# Interface mutations in a minibinder against an Ig domain-containing protein

The starting design was a 91-residue minibinder that laid two helices against an Ig domain-containing protein from the Rhizobium/Agrobacterium group. Every structure and binding outcome described here was computed rather than measured.

Target sequence: MTPFAVTYGGNRFAWSTRESVLVMPDVAGGSGRYVYALATATPLPAGLSFNSATGVFSGHVQVAGDFQFSILVWDSATGAMTTAVARIVVVK

Starting binder sequence: MDKDKDKFTKKNAKELIKRLKMILIFLRIRIKKSKSKGFSANEFNELASVATFIALLAKFLKKNPELRKQFKKPFKELIKELKELIKEVKK

Computed backbone of the complex, before any changes:
């Protein structure tokens, strides 16, 4: 079985404050049954949501910034877990 | 030995419990910050995710009686912390 790996590296480099953000995980090597949890104390900027069933960040972020979040990911079938980092850059 | 295919071990169980406790602390901080402005769907989703992680941990501990015995107290504390946070959300 291949190693369980999760990245957020396959998303757009930067987002405009005029558009909705959609940032998704890319998952390899697992069972396909994952659970996600935010592992950071930093609040999500206004307008940004995180879906813990899919690992997806989405929403309309009207404030420019370079946001980074840590995510704990667990493969519920095997018990394997890893941490991923999502970087979301919003510019005017 | 394939580290990425690790069976649930004593070290993995200890680390998972530690991480879940930290996530609950982070979630409590965010909930306190949001409570004066209304509660968002994000916090409910995060709470459900943590509950799912805890349920899965319980399944793995049930399969490993030695680990279950060793982690009984930390696991009960984790459940207590989750229940307290659920009560805060419902106020």
């Amino acid at each position: 079985m291949t190693p369980f790996a999760v990245t957020y590296g396959g998303n757009r480099f930067a987002w405009s404050t005029r558009e909705s953000v959609l940032v998704m995980p890319d998952v390899a090597g697992g069972s396909g049954r994952y659970v996600y949890a935010l592992a950071t104390a930093t609040p999500l900027p206004a307008g940004l949501s995180f879906n813990s069933a899919t690992g997806v960040f989405s929403g309309h972020v009207q404030v420019a910034g370079d946001f980074q979040f840590s995510i704990l990911v667990w493969d519920s079938a095997t018990g394997a877990m890893t941490t991923a980092v999502a970087r979301i850059v919003v510019v005017k | 030995m394939d580290k990425d295919k690790d069976k649930f071990t004593k070290k993995n169980a200890k680390e998972l419990i530690k991480r879940l406790k930290m996530i609950l602390i982070f979630l409590r901080i965010r909930i306190k910050k949001s409570k004066s402005k209304g509660f968002s769907a994000n916090e409910f989703n995060e709470l459900a995710s943590v509950a799912t992680f805890i349920a899965l941990l319980a399944k793995f501990l049930k399969k490993n009686p030695e680990l279950r015995k060793q982690f009984k107290k930390p696991f009960k504390e984790l459940i207590k912390e989750l229940k307290e946070l659920i009560k805060e959300v419902k106020k």

On binder helix 1, E15, L16, R19 and I23 covered a patch formed by target A39, L72, W74 and M81, while F26 and R30 met the target loop from A39 to P43. On helix 2, F53 lay across target V35, Y36, A37, L72 and W74, with L56 and F60 also touching W74. Binder R19 hydrogen-bonded to target T83, and binder R30 and S49 to the backbone of target T40 and Y36, respectively. Each round mutated the binder, starting from the running best.

## Round 1: N to Q at positions 12 and 42

With both glutamines in place, predicted binding rose. On helix 1, N12 had only grazed target M81, whereas Q12 hydrogen-bonded to the backbone of target G79. On helix 2, Q42 replaced glancing contacts with packing against target L44 and a bond to the target F50 backbone. The extra methylene probably brought each amide within reach, although neither mutation was tested alone. Both were carried forward.

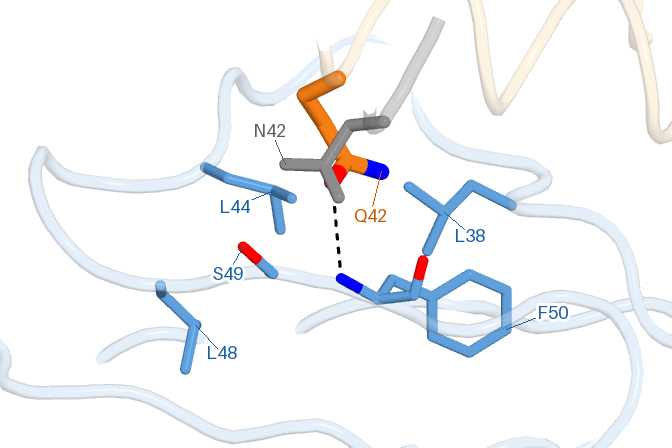
N to Q at position 42 near target L44 and F50, with the old side chain gray, the new one orange and target residues blue. These views use one predicted model apiece and draw its polar contacts as dashes; the description keeps to bonds found in a majority of the models.

## Round 2: F to I at position 26

Relative to the running best, I26 was predicted to disfavor complex formation. The helix 1 phenylalanine had covered target A39, T40 and A41, but isoleucine missed A39. Binder R30 also lost its bond to the target T40 backbone, suggesting that the broad ring helped seat this part of the helix.

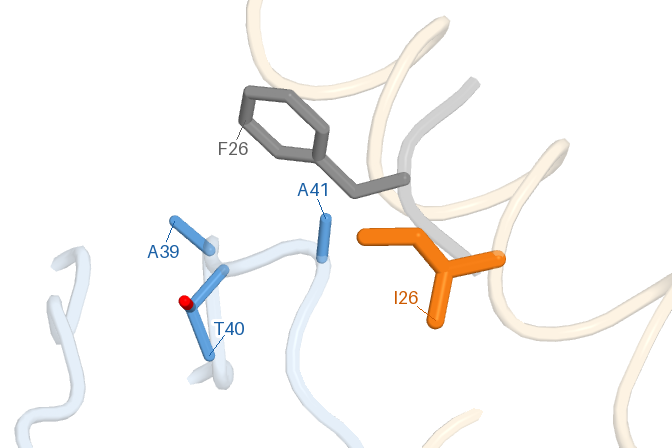
F to I at position 26, with target A39, T40 and A41.

## Round 3: Q to I at position 12, R to N at position 30

In this variant, modelled recognition of the target was far poorer, and no reliable placement emerged. Isoleucine could not make the side-chain bond from Q12 to target G79, and asparagine was probably too short to follow R30 along target T40 to P43. Either could have been responsible.

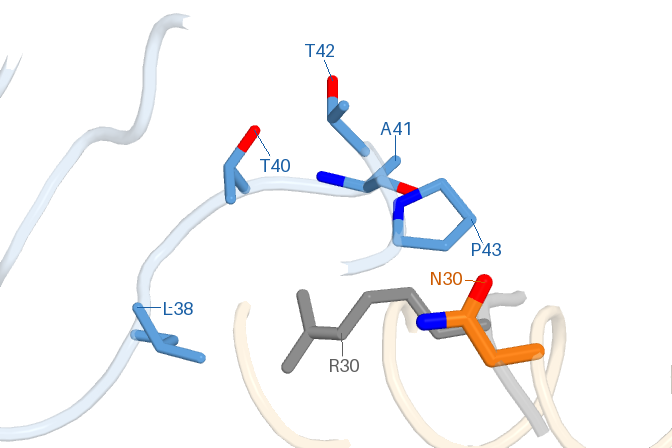
R to N at position 30, laid onto the earlier design's pose, with target T40 to P43.

## Round 4: I to Y at position 23, E to A at position 46

Relative to the running best, this pair made the predicted interaction far weaker, leaving the pose uncertain. Tyrosine may have crowded the space that I23 occupied against target A39 and L72, while alanine removed most of the helix 2 side chain that had touched target L38.

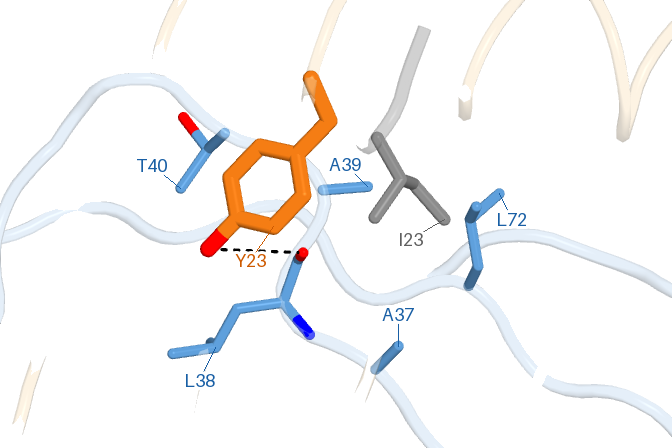
I to Y at position 23, with target A39 and L72.

## Round 5: I to A at position 23, S to A at position 49

With both alanines in place, predicted binding fell, and the binder could not be positioned with confidence. A23 offered little to fill the space by target A39 and L72, and A49 lacked the hydroxyl that had bonded to the target Y36 backbone. The two effects were not separated.

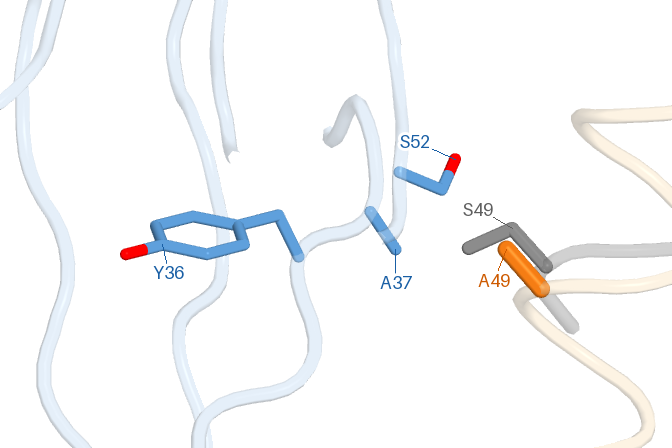
S to A at position 49, with target Y36, A37 and S52.

## Round 6: E to F at position 15, Q to R at position 42

Relative to the running best, these mutations strongly disfavored the modelled complex, which had no dependable geometry. E15 had rested against target M81, and Q42 had engaged target L44 and F50. Both replacements were bulkier and altered the charge, but the cause remained unresolved.

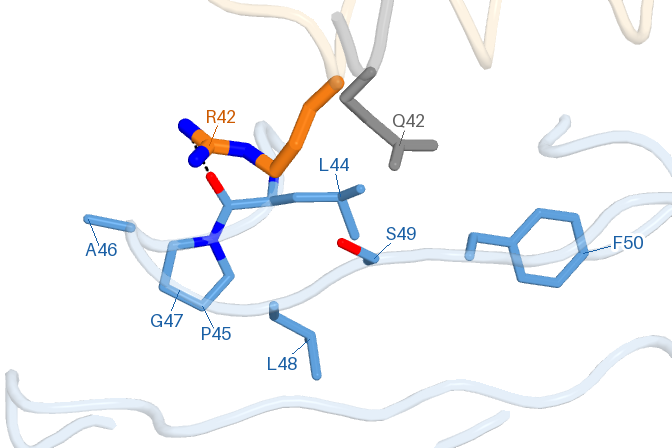
Q to R at position 42, with target L44 to F50.

## Round 7: F to L at position 8, S to V at position 49

In this variant, predicted recognition was poorer. In a binder loop, L8 reached target W74, where F8 had only brushed target M1. V49 touched target A37 and S52 but gave up the bond to Y36, and binder I23 lost target L72. The new nonpolar contacts apparently did not offset the losses.

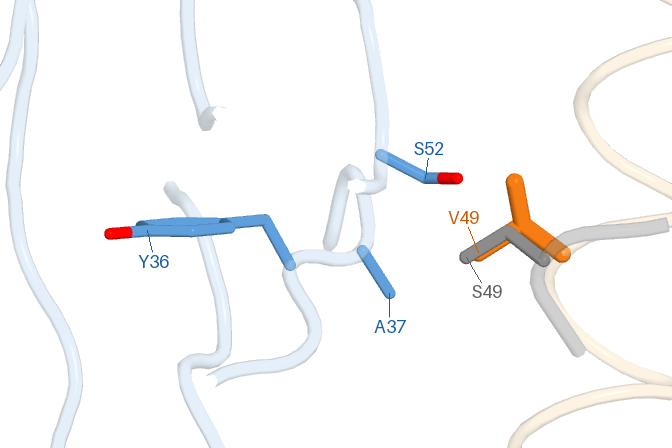
S to V at position 49, with target Y36, A37 and S52.

## Round 8: I to W at position 23

Relative to the running best, W23 made the computed interaction far weaker, with no trustworthy pose. This single mutation suggested that the space against target A39 and L72 could not accept a large ring, consistent with the tyrosine in round 4.

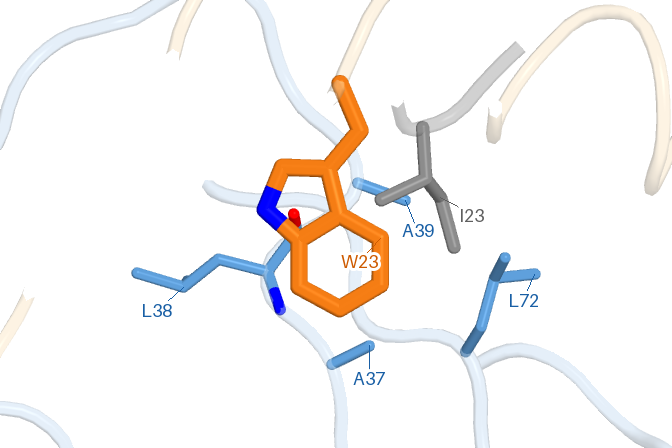
I to W at position 23, with target A39 and L72.

## Round 9: F to M at position 53

With M53 in place, predicted binding rose. Methionine kept the ring's contacts with target V35, Y36, A37 and W74, though not L72. Binder F8 gained target G79, while binder L56 lost target V35 and S76. A flexible chain may have settled onto these strands more easily than a rigid ring. M53 was carried forward.

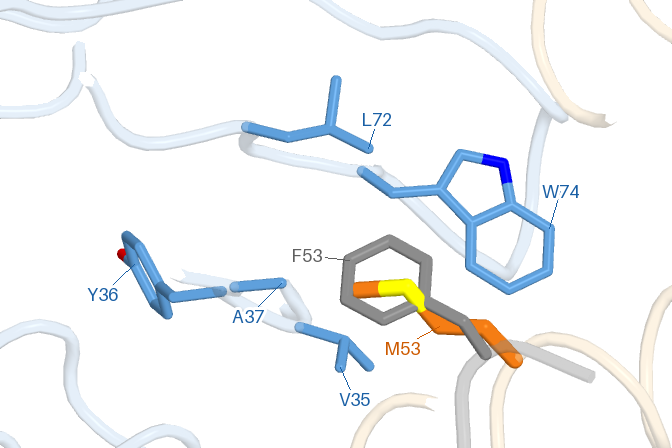
F to M at position 53, with target V35, Y36, A37, L72 and W74.

## Round 10: I to M at position 29, M to L at position 53

Relative to the running best, this pair was predicted to disfavor complex formation. On helix 1, M29 touched target A41 just as I29 had. L53 kept target V35 and W74 but lost Y36 and A37, and binder S49 no longer bonded to Y36. Leucine's shorter, branched shape was the likelier cause.

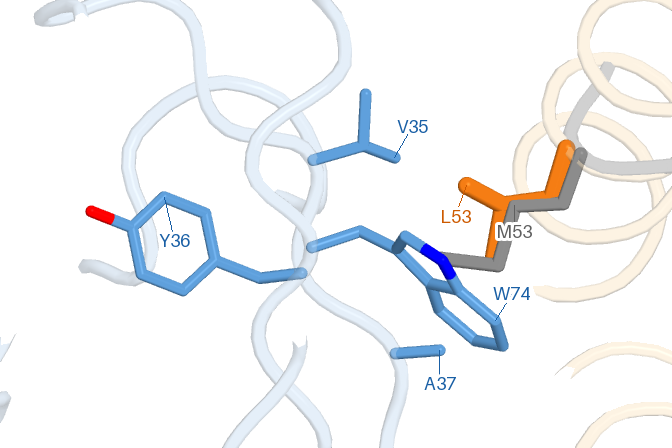
M to L at position 53, with target V35, Y36, A37 and W74.

## Round 11: D to N at position 2, F to H at position 60

In this variant, modelled recognition was better. F60 had by then lost steady contact with the target, whereas H60 lay against target W74 and bonded to the S76 backbone. Binder Q12 added a bond to the target T78 backbone. Loop position 2 made no lasting contact in either form, which pointed to the polar ring without isolating its effect. Both mutations were kept.

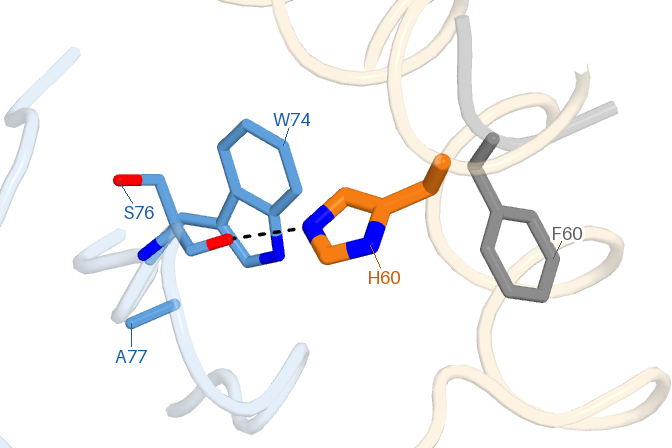
F to H at position 60, with target W74, S76 and A77.

## Round 12: E to D at position 15, L to V at position 57

Relative to the running best, these shorter side chains made the predicted interaction weaker. D15 still touched target M81, as binder R19 now did too, and V57 on helix 2 met target W74 more fully than L57 had. The contacts did not explain the decline.

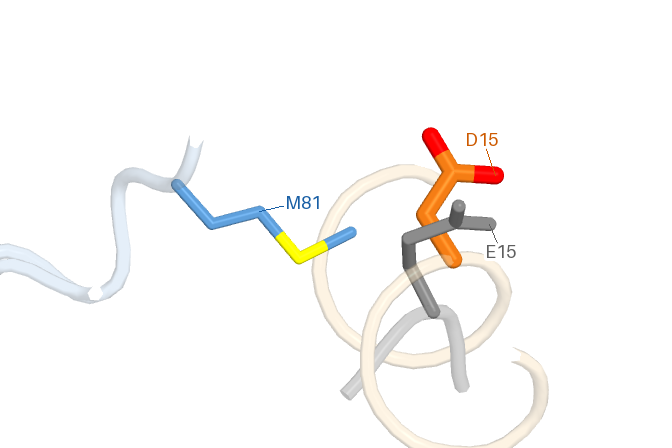
E to D at position 15, with target M81.

## Round 13: F to Y at position 8, R to M at position 30

With Y8 and M30 in place, predicted binding fell sharply, and the binder's placement became unreliable. Tyrosine added a hydroxyl to a ring that had rested on target G79. Methionine could not reproduce the bond from R30 to the target T40 backbone, which may have mattered while no other binder residue supplied one.

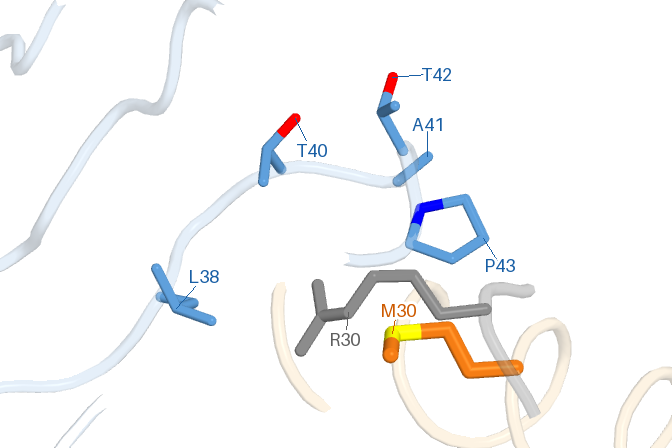
R to M at position 30, with target L38 and T40 to P43.

## Round 14: L to Y at position 16, I to W at position 29

Relative to the running best, these aromatics were predicted to strongly disfavor complex formation. Y16 kept leucine's contacts with target W74 and M81 and added backbone bonds to G79 and M81, while W29 still touched target A41. However, binder Q12 and R19 lost their bonds to target T78 and T83, respectively. The added bulk may have displaced neighboring side chains.

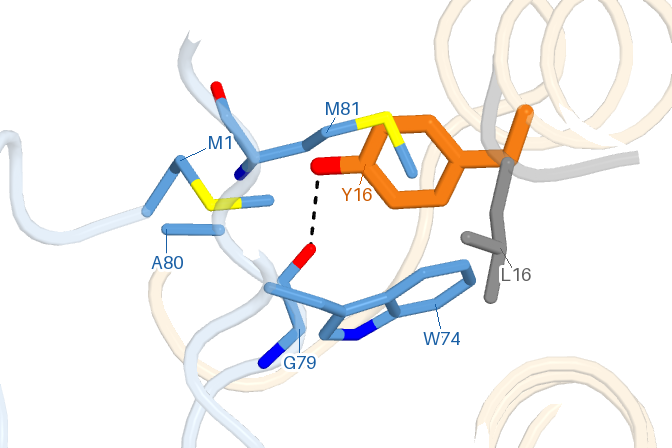
L to Y at position 16, with target W74, G79 and M81.

## Round 15: R to L at position 30, E to R at position 46

In this variant, predicted recognition was better. L30 retained only target P43 from arginine's broad footprint, but R46 kept glutamate's contact with target L38 and bonded to the backbone of T40 and T42. Arginine can donate hydrogen bonds to backbone carbonyls, as glutamate cannot, so helix 2 appeared to take over the hold on this loop. Binder Q42 switched its backbone bond from target F50 to L44, and binder M53 reached target L72. The pair was carried forward.

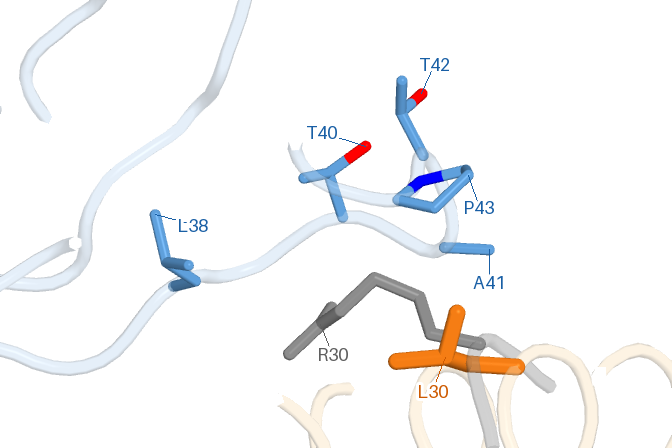
R to L at position 30, with target L38 and T40 to P43.

## Round 16: R to A at position 19, I to V at position 23

Relative to the running best, this pair made the predicted interaction neither clearly stronger nor weaker. V23 preserved the contacts with target A39 and L72. A19 touched target L72 and M81 without arginine's bond to T83, and binder Q12 lost its bond to target G79. Those bonds appeared dispensable in this setting, but the pair was not adopted.

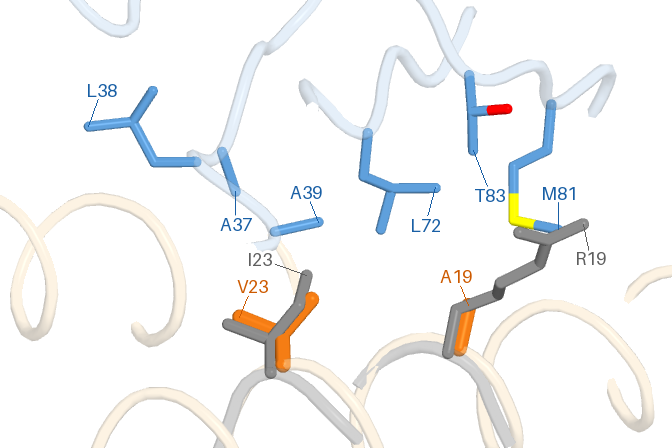
I to V at position 23 and R to A at position 19, with target A39, L72, M81 and T83.

## Round 17: R to H at position 19, L to R at position 30

With H19 and R30 in place, predicted binding fell steeply. H19 kept target L72 but lost the T83 bond, a loss tolerated in round 16. R30 touched only target P43, as leucine had. Binder R46 exchanged its bond to target T42 for one to L38, and binder I29 left target A41. Two nearby arginines may have interfered with each other, although a poor histidine fit was also possible.

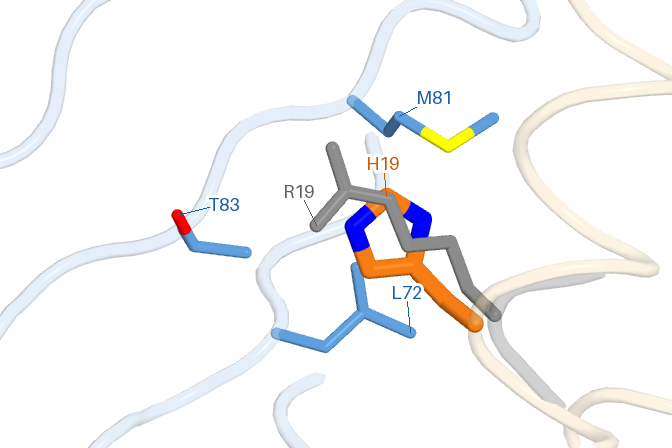
R to H at position 19, with target L72, M81 and T83.

## Round 18: F to L at position 26, L to R at position 30

Relative to the running best, these mutations were predicted to disfavor complex formation. L26 kept target T40 but lost A39 and A41, echoing the reduced coverage in round 2. R30 touched target A41 as well as P43, without recovering its backbone bond, and binder I29 again lost A41. Either mutation could have contributed.

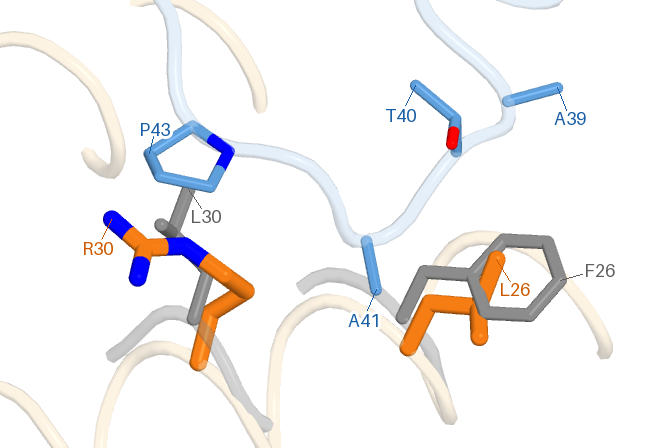
F to L at position 26 and L to R at position 30, with target A39, T40, A41 and P43.

## Round 19: F to R at position 39

In the R39 variant, modelled recognition was poorer. This binder loop position had made no steady target contact, and arginine merely skimmed target P43. The interface contacts offered no clear explanation.

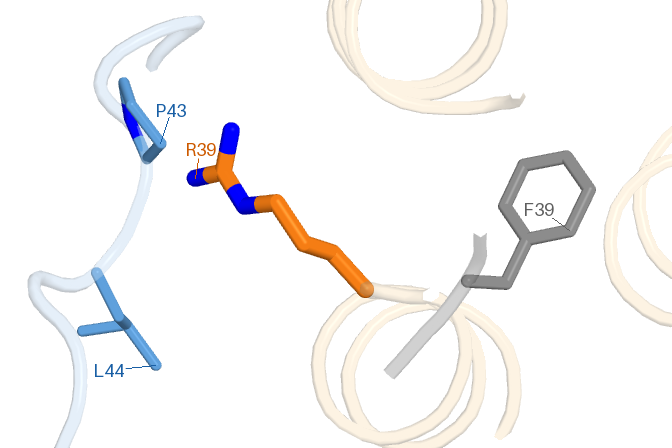
F to R at position 39, with target P43 and L44.

## The final design and what the target favors

The best design overall came from round 15. It carried N2, Q12, L30, Q42, R46, M53 and H60, and its predicted binding was far better than that of the starting design, with a confidently modelled interface.

Final binder sequence: MNKDKDKFTKKQAKELIKRLKMILIFLRILIKKSKSKGFSAQEFNRLASVATMIALLAKHLKKNPELRKQFKKPFKELIKELKELIKEVKK

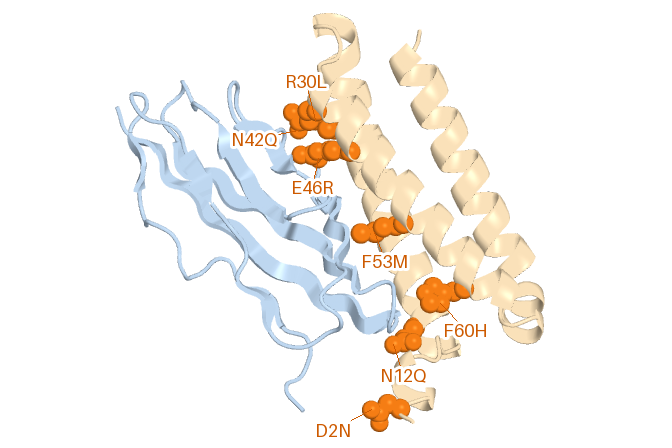
The final complex, with the target pale blue, the binder pale orange and side chains that differ from the start as orange spheres.

The predictions favored moderately sized nonpolar side chains over the target's strands: binder L16 against W74 and M81, isoleucine or valine at position 23 against A39 and L72, and a flexible M53 spanning V35 to A37, L72 and W74. Target A39 to A41 was best covered by the broad ring of binder F26.

Around this core, the models favored polar side chains able to reach the target's loop backbone: binder Q12 to T78 and G79, Q42 to L44, H60 to S76, and R46 to T40 and T42, with binder L30 alongside on P43. These arrived in paired mutations, so their individual contributions remained uncertain.

The clearest changes to avoid were tryptophan at binder position 23, isoleucine at 26 and arginine at 39. Paired mutations also cautioned against tyrosine at 16 or 23, leucine at 53, replacing binder S49 with a nonpolar residue, and restoring R30 beside R46. Overall, the predictions favored closely fitted nonpolar packing bordered by backbone hydrogen bonds, and extra contacts alone did not ensure better predicted binding.